The target, a nuclear transport factor 2 family protein from Sphingomonadales: MPKQCTEVNLADWEDRIKRLEDAEAIRNLIASYGPAADRGDAKTVSEIWWKDGAYDVGGFGVSKGRVEIAALITGDTHRQLMAKGCAHILSPHEIDLEGDRATATGYSTVFRKSDSEYEAWRVSFNEWIFEKREDEWRAVLRVNRPVDGKGGLNEH

The starting design, an 85-residue minibinder: NREADRDEDRMRSLLNLLDTLLPDGPDDDDEDFDEYVEEALEAAARLAERLGRAGAGSAYRRLRREFAELRARAAEIREERRRSR

A model of the two together, with the target as the first chain:
């Protein structure tokens, strides 16, 4: 058996572990959004993005940069959700890694308390773009579109 | 006017953000604190200028007053940080 197979296998394993670590970091960023938003932690939410990142929320416009993204959490709509009791649940996302760039797609649902029940206030499909800079992953774009039967994310 | 209404909502959101960022003064050495607050103040100022040109009413004047108060508080905190160094 040629020794080159063994050396290639070690390099392949190190690369595979790196890709798993990258994917896990991205999944943790996505998972962190809901709890941070639901506790009103605007600064932590904004830090999911790079300083040049953007969040395009269907029906609410585009927030560019961390300050505008943070302001979504301190806005009237979000504060009214928090006052009733809300949970932003992000599903596991499918991640496609390409070096220092990744895309992720998945659903999110905002549950809101209504008397003795919880209702699905907003169901959305999300597409994220992430970049790795200086050994850290953060978002450069998130596009959130409601799932309402009017074409959604495929309406182009 | 839907654009003016959206600008009022955004300005209110930014003022709320500033209120959360400035509650107890500058206790730590967070380098991003001053930059973050400055960016929020600049964004609010741009919205205030646009709303002023649109001839906004009593709701705008209340937002404008609140903005002036938060801006003054931010200046006090930044001056206090400079003195404590």
């Amino acid at each position: 058996m040629p020794k080159q197979c063994t050396e290639v296998n070690l390099a392949d394993w190190e690369d595979r572990i790196k890709r798993l670590e990258d994917a896990e970091a991205i999944r943790n960023l996505i998972a962190s959004y809901g709890p941070a938003a639901d506790r009103g932690d605007a600064k932590t939410v904004s830090e999911i993005w790079w300083k040049d990142g953007a969040y395009d929320v269907g029906g609410f416009g585009v927030s560019k940069g961390r300050v505008e993204i943070a302001a979504l959490i301190t806005g009237d709509t979000h504060r009214q959700l928090m006052a009733k009791g809300c949970a932003h649940i992000l599903s596991p996302h499918e991640i496609d890694l390409e070096g220092d760039r990744a895309t992720a797609t998945g659903y999110s649902t905002v549950f809101r308390k209504s008397d003795s029940e919880y209702e699905a206030w907003r169901v959305s499909f999300n597409e994220w773009i992430f970049e790795k800079r200086e050994d850290e992953w953060r978002a450069v774009l998130r596009v959130n579109r409601p799932v309402d039967g009017k074409g959604g994310l495929n309406e182009h | 006017n839907r654009e003016a209404d959206r600008d009022e909502d955004r300005m209110r959101s930014l003022l709320n953000l500033l209120d959360t960022l400035l509650p107890d003064g500058p206790d730590d050495d967070d380098e991003d604190f001053d930059e973050y607050v400055e960016e929020a103040l600049e964004a609010a100022a741009r919205l205030a200028e646009r709303l002023g040109r649109a001839g906004a009413g009593s709701a705008y004047r209340r937002l404008r007053r609140e903005f002036a108060e938060l801006r003054a508080r931010a200046a006090e905190i930044r001056e206090e940080r400079r003195r404590s160094r």

The site is a largely helical patch of the target. Binder helix 1 lies against target A70, A71 and T74, with D76 and R79 nearby, while helix 2 and the preceding loop meet target K43, S46, K51 and V67. All replacements are in the binder. Every structure and binding effect here is predicted by computer, and none has been measured in a lab.

## Trial 1: positions 13 and 17

Q: What do S13Q and L17W, both in helix 1, do to the starting design?

A: Predicted affinity decreases sharply. Q13 keeps serine's contact with target A71 and backbone hydrogen bond to T74. Leucine rested against target A70 and T74, whereas tryptophan also reaches A42, K43 and A71. Binder Y36 loses its hydrogen bond to target S46, so the added bulk may disturb the fit.

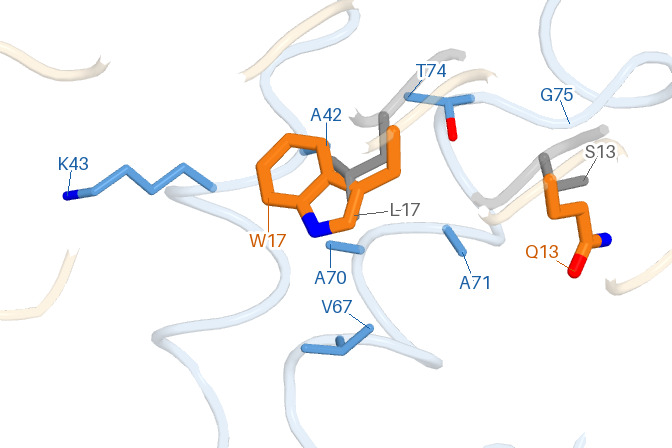
L17W and S13Q near target A70, A71 and T74, with old side chains gray, new ones orange and target residues blue. The close-ups each come from a single predicted structure, whose polar contacts are dashed; the description keeps to bonds found in a majority of the models.

## Trial 2: positions 14, 35 and 36

Q: How does the starting design take L14M, E35R and Y36V?

A: It comes out far behind in the prediction. M14 extends leucine's contact with target A71 to V67 and E68, but helix 2 suffers. R35 turns a salt bridge with target K51 into a meeting of positive charges. Tyrosine touched target K43, S46, V67 and A70, while the short valine only grazes V67.

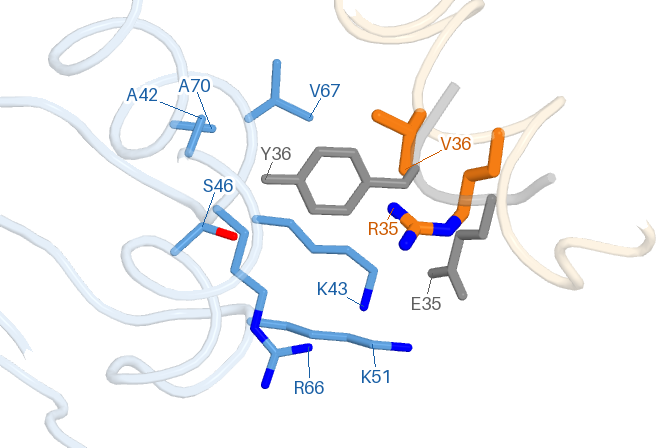
Y36V and E35R beside target K43, S46, K51 and V67.

## Trial 3: positions 16, 30 and 32

Q: What follows from N16S, D30Y and D32L?

A: They are predicted to be very damaging, and the binder cannot be placed reliably. N16 had hydrogen-bonded to the backbone of target T74, loop residue D30 paired with target K43, and D32 skimmed target K51. Shortening the first and removing both negative charges plausibly undermines this polar network.

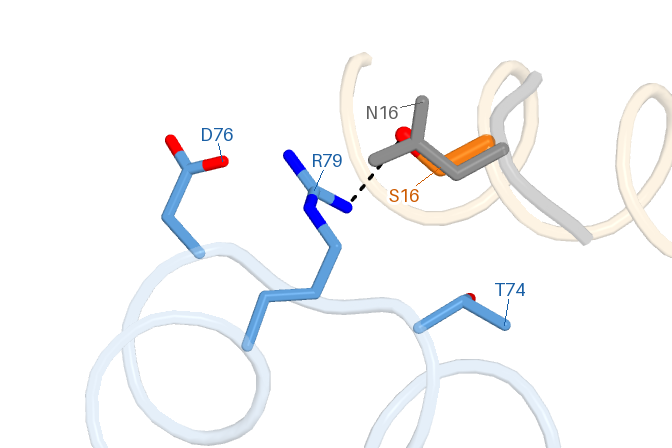
N16S with target T74, D76 and R79.

## Trial 4: positions 10 and 39

Q: What about R10H in helix 1 and E39M in helix 2?

A: This variant is predicted to bind much more weakly. H10 meets target E68, where arginine had no stable contact. Glutamate leaned on target V67, but methionine hardly reaches it despite being more hydrophobic. These small shifts do not explain so large a drop.

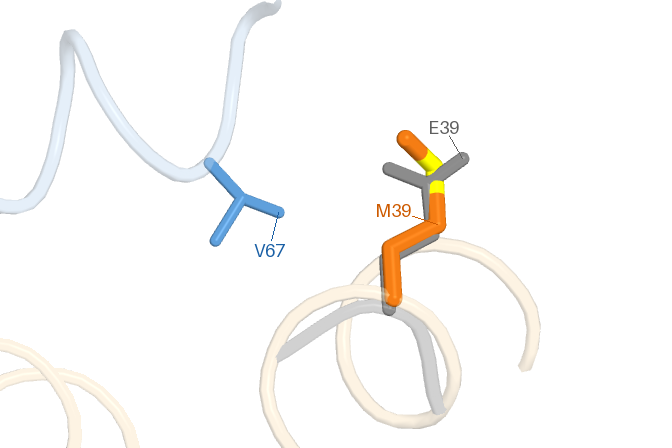
E39M next to target V67.

## Trial 5: positions 16, 32 and 39

Q: How do N16D, D32N and E39K fare?

A: They are predicted to impair binding severely, leaving the binding arrangement uncertain. Aspartate lacks the amide that let N16 donate a hydrogen bond to the target T74 backbone. The other replacements make helix 2 less negative, which may suit the target's lysines poorly.

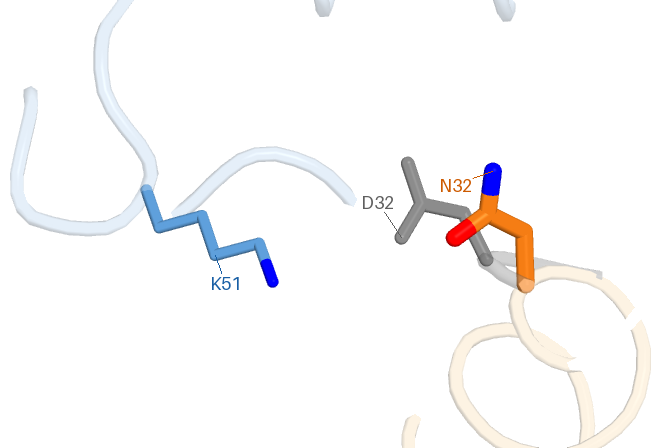
D32N near target K51, with the variant overlaid on the earlier design's pose.

## Trial 6: positions 13 and 36

Q: What happens with S13A and Y36M?

A: Predicted affinity increases. A13 retains the contact with target A71 and the backbone bond to T74, and alanine generally favors a helix more than serine does. M36 gives up tyrosine's hydrogen bond to target S46 and settles against R66 and V67, where a flexible nonpolar chain may fit better. Either could be responsible, and both carry forward in the best design so far.

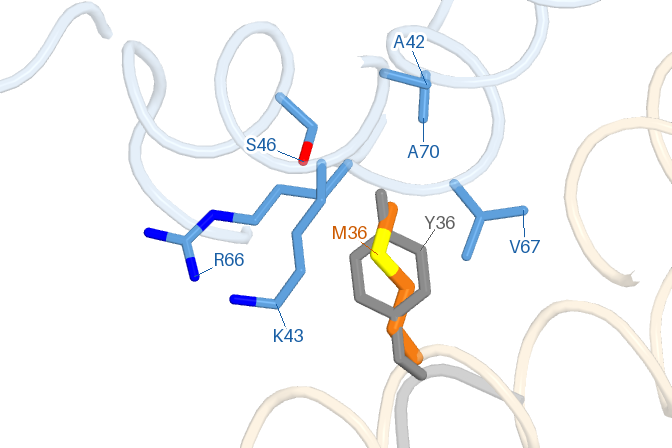
Y36M among target K43, S46, R66 and V67.

## Trial 7: positions 9 and 33

Q: Do D9S and F33L change the best design so far?

A: They are predicted to be tolerated, with essentially no change. Serine removes a negative charge near target D76, and neither residue at 33 touches the target consistently. Binder M36 trades target V67 for A70. The apparent charge conflict may cost little, and neither replacement is kept.

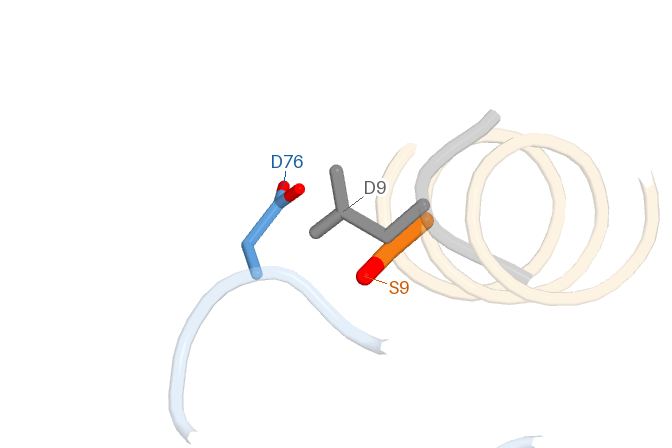
D9S near target D76.

## Trial 8: positions 17 and 36

Q: What is the effect of L17D with M36E?

A: Predicted affinity plunges, and no dependable complex emerges. L17 had covered target A70 and T74, and M36 lay along target R66 and V67. Burying carboxylates against this mostly uncharged surface would mean stripping away their water, a likely penalty.

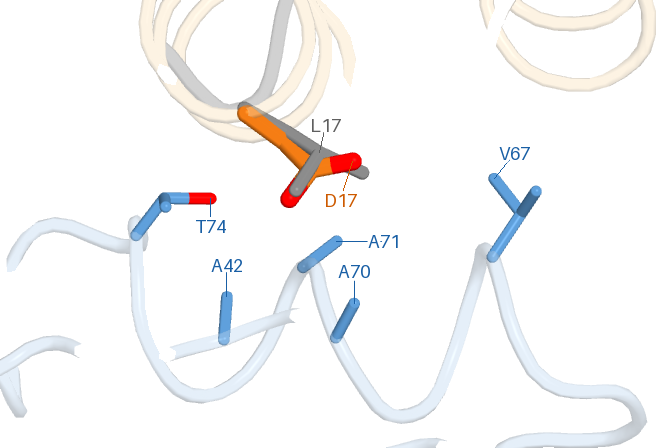
L17D near target A70 and T74, with the variant superimposed on the earlier design's pose.

## Trial 9: positions 13, 33 and 40

Q: How do A13P, F33L and A40G work together?

A: They are predicted to be highly damaging. P13 keeps alanine's contacts and adds target G75, L33 stays clear of the target, and binder position 40 still just brushes target V67. Binder M36 loses V67. Since proline and glycine both tend to destabilize helices, the cause may lie in the binder's fold.

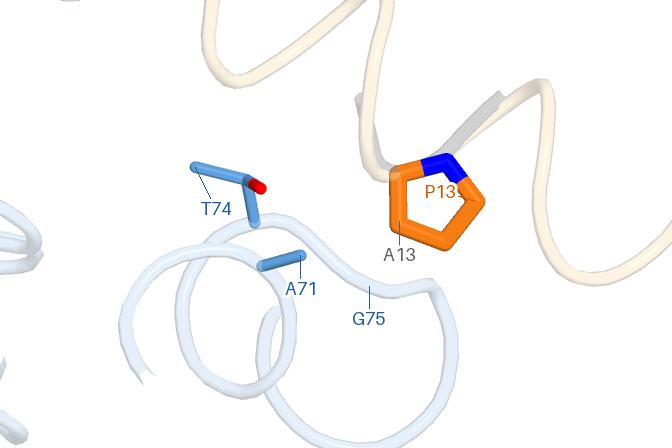
A13P beside target A71, T74 and G75.

## Trial 10: positions 20, 59 and 69

Q: What comes of T20Q, A59Q and E69R?

A: The combination is predicted to improve binding. In helix 1, threonine only skimmed target T74 and R79, whereas the longer glutamine hydrogen-bonds to the backbone of target G40 and A42. Positions 59 and 69, in helix 3, have no lasting target contact before or after. Q20 is thus the likeliest contributor, though it is not tested alone. All three join the best design so far.

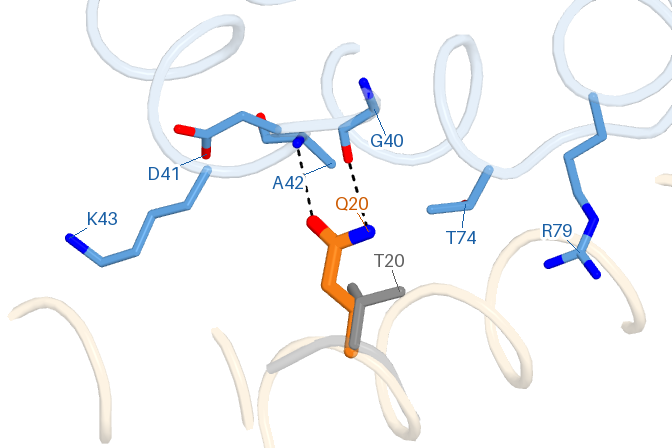
T20Q with target G40, A42, T74 and R79.

## Trial 11: positions 10, 12 and 20

Q: How does helix 1 respond to R10E, R12Q and Q20R?

A: The variant comes out behind in the prediction. Position 10 remains away from the target, and Q12 loses arginine's salt bridge to target D76. R20 keeps the bond to target G40 but loses A42 and brings a positive charge close to target R79. Both charge changes could contribute.

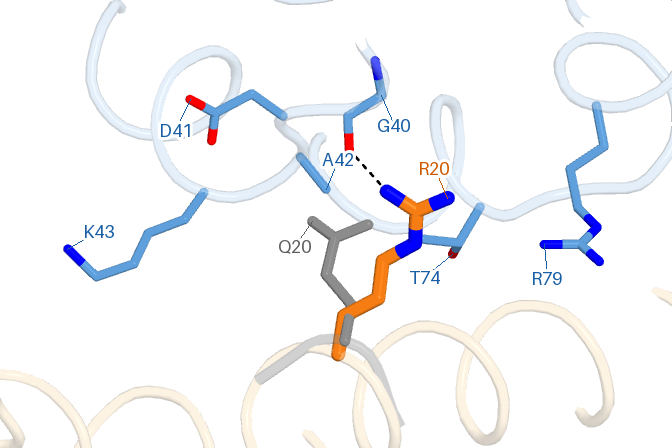
Q20R near target G40, A42 and R79.

## Trial 12: positions 25 and 78

Q: What do G25A in the loop and R78L in helix 3 do?

A: They are predicted to be advantageous. Neither position holds a target contact before or after, yet binder D32 gains a salt bridge to target R66, and M36 now touches target K43. The effect is presumably indirect, perhaps a steadier loop or helix bundle. Both become part of the best design so far.

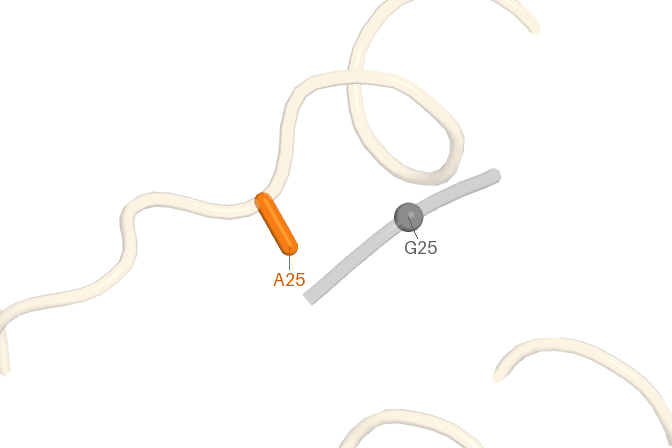
G25A, with the old binder overlaid on the new pose and no target residue near enough to show.

## Trial 13: positions 17 and 40

Q: How does the best design so far handle L17F and A40E?

A: It is predicted to bind far more weakly. F17 adds target A42 and K43 to leucine's contacts, and E40 presses on target V67, which alanine only brushed. However, binder D30 and F33 lose target K43, and D32 loses its bridge to target R66. The larger side chains may displace the loop and helix 2.

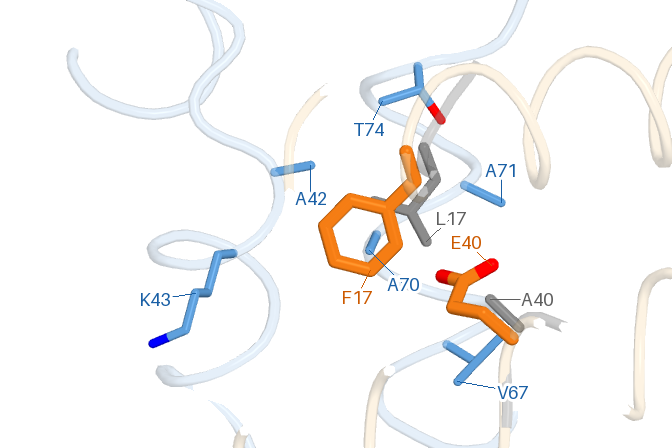
L17F and A40E near target A42, K43, V67 and A70.

## Trial 14: positions 36 and 40

Q: What about M36N and A40W in helix 2?

A: The pair falls far behind in the prediction, with no trustworthy placement on the target. Asparagine is probably too short and polar to replace methionine against target K43, R66 and V67. Tryptophan may also crowd V67.

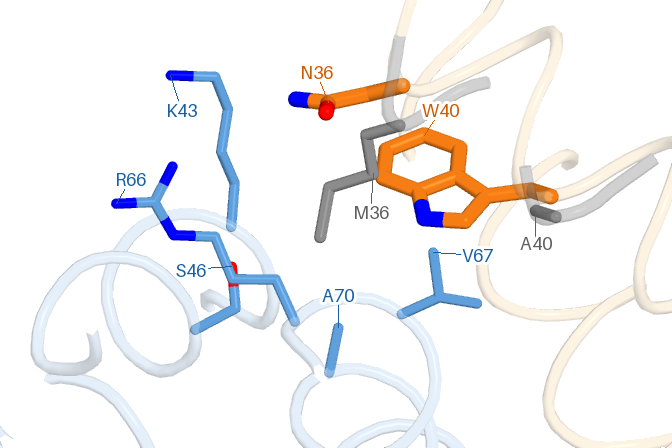
M36N and A40W by target K43, R66 and V67.

## Trial 15: positions 12 and 17

Q: What results from R12K and L17A?

A: Predicted affinity decreases steeply. Lysine preserves the salt bridge to target D76, which points suspicion at position 17. Alanine still touches target T74 but no longer reaches A70, possibly leaving a gap. Binder F33 and M36 also lose target K43.

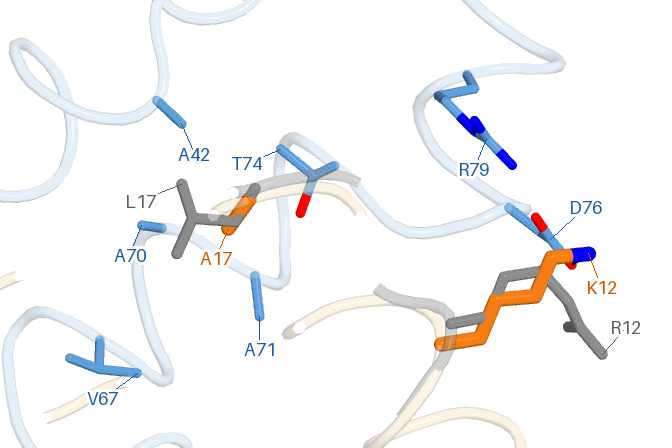
L17A and R12K with target A70, T74 and D76.

## Trial 16: positions 13, 33 and 39

Q: How do A13S, F33L and E39P fare?

A: They are predicted to impair binding. S13 keeps alanine's contacts, and P39 still meets target V67, though proline may strain helix 2. F33 by now rests against target K43, and leucine drops that contact. Binder D34 replaces D30 as K43's salt-bridge partner, suggesting a local rearrangement.

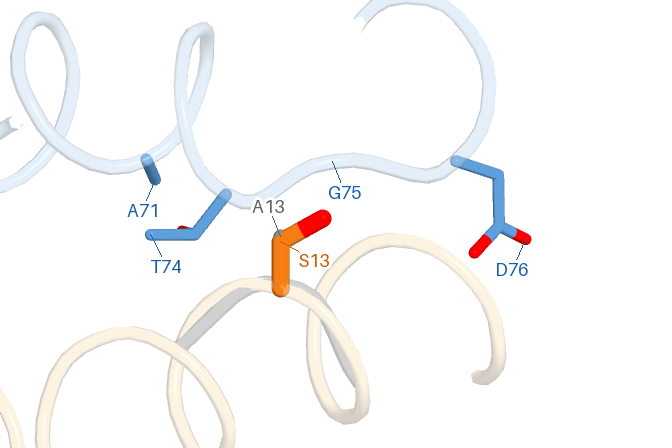
A13S beside target A71 and T74.

## Trial 17: positions 13 and 20

Q: What happens with A13G and Q20H?

A: These are predicted to be strongly damaging. Glycine keeps the backbone bond to target T74 but, lacking a methyl group, loses target A71. Histidine does not reproduce glutamine's bonds to target G40 and A42. Salt bridges to target K43 and R66 also disappear, suggesting that the disturbance spreads beyond helix 1.

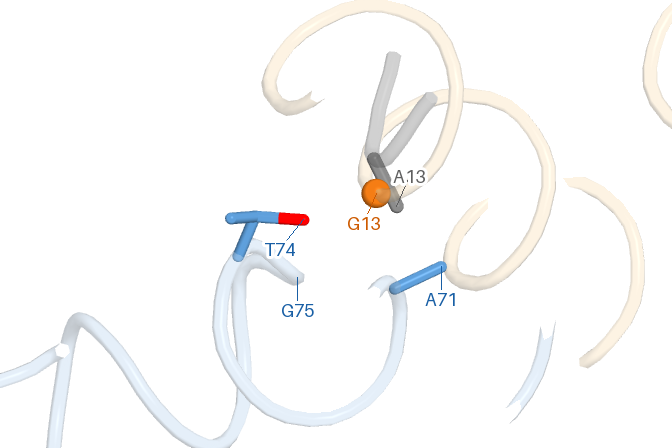
A13G next to target A71, T74 and G75.

## What this target wants

The best design overall comes from trial 12 and carries S13A, T20Q, G25A, Y36M, A59Q, E69R and R78L. It is predicted to bind much more tightly than the start, with a confidently modelled interface.

Its sequence: NREADRDEDRMRALLNLLDQLLPDAPDDDDEDFDEMVEEALEAAARLAERLGRAGAGSQYRRLRREFARLRARAAEILEERRRSR

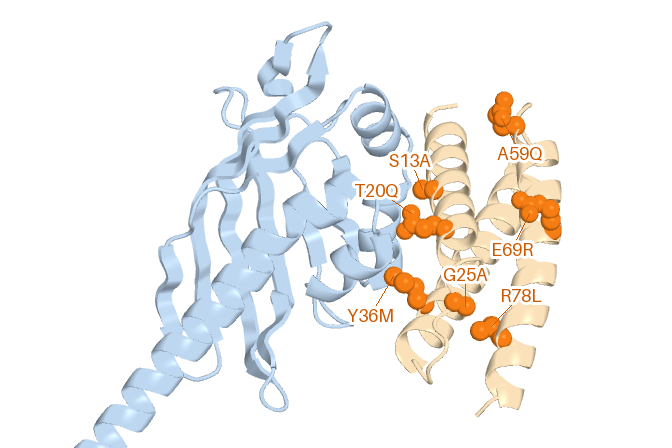
The final complex, with the target pale blue, the binder pale orange and side chains that differ from the start as orange spheres.

Because replacements always come in groups, preferences at single positions are inferences. On helix 1, the predictions favor a small alanine at 13 against target A71 and a medium-sized leucine at 17 over target A70 and T74. Around these, they favor a positive residue at 12 for target D76, and neutral amides at 16 and 20 that reach the target's backbone at T74, G40 and A42.

On the loop and helix 2, they favor a flexible methionine at 36 across target K43, R66 and V67, with F33 against K43 and E39 against V67. Acidic residues at 30, 32 and 35 complement target K43, R66 and K51.

The predictions disfavor aromatic, tiny or charged residues at 17, short or acidic ones at 36, large ones at 40, proline or glycine within the contact helices, and positive charges facing target K51 or R79.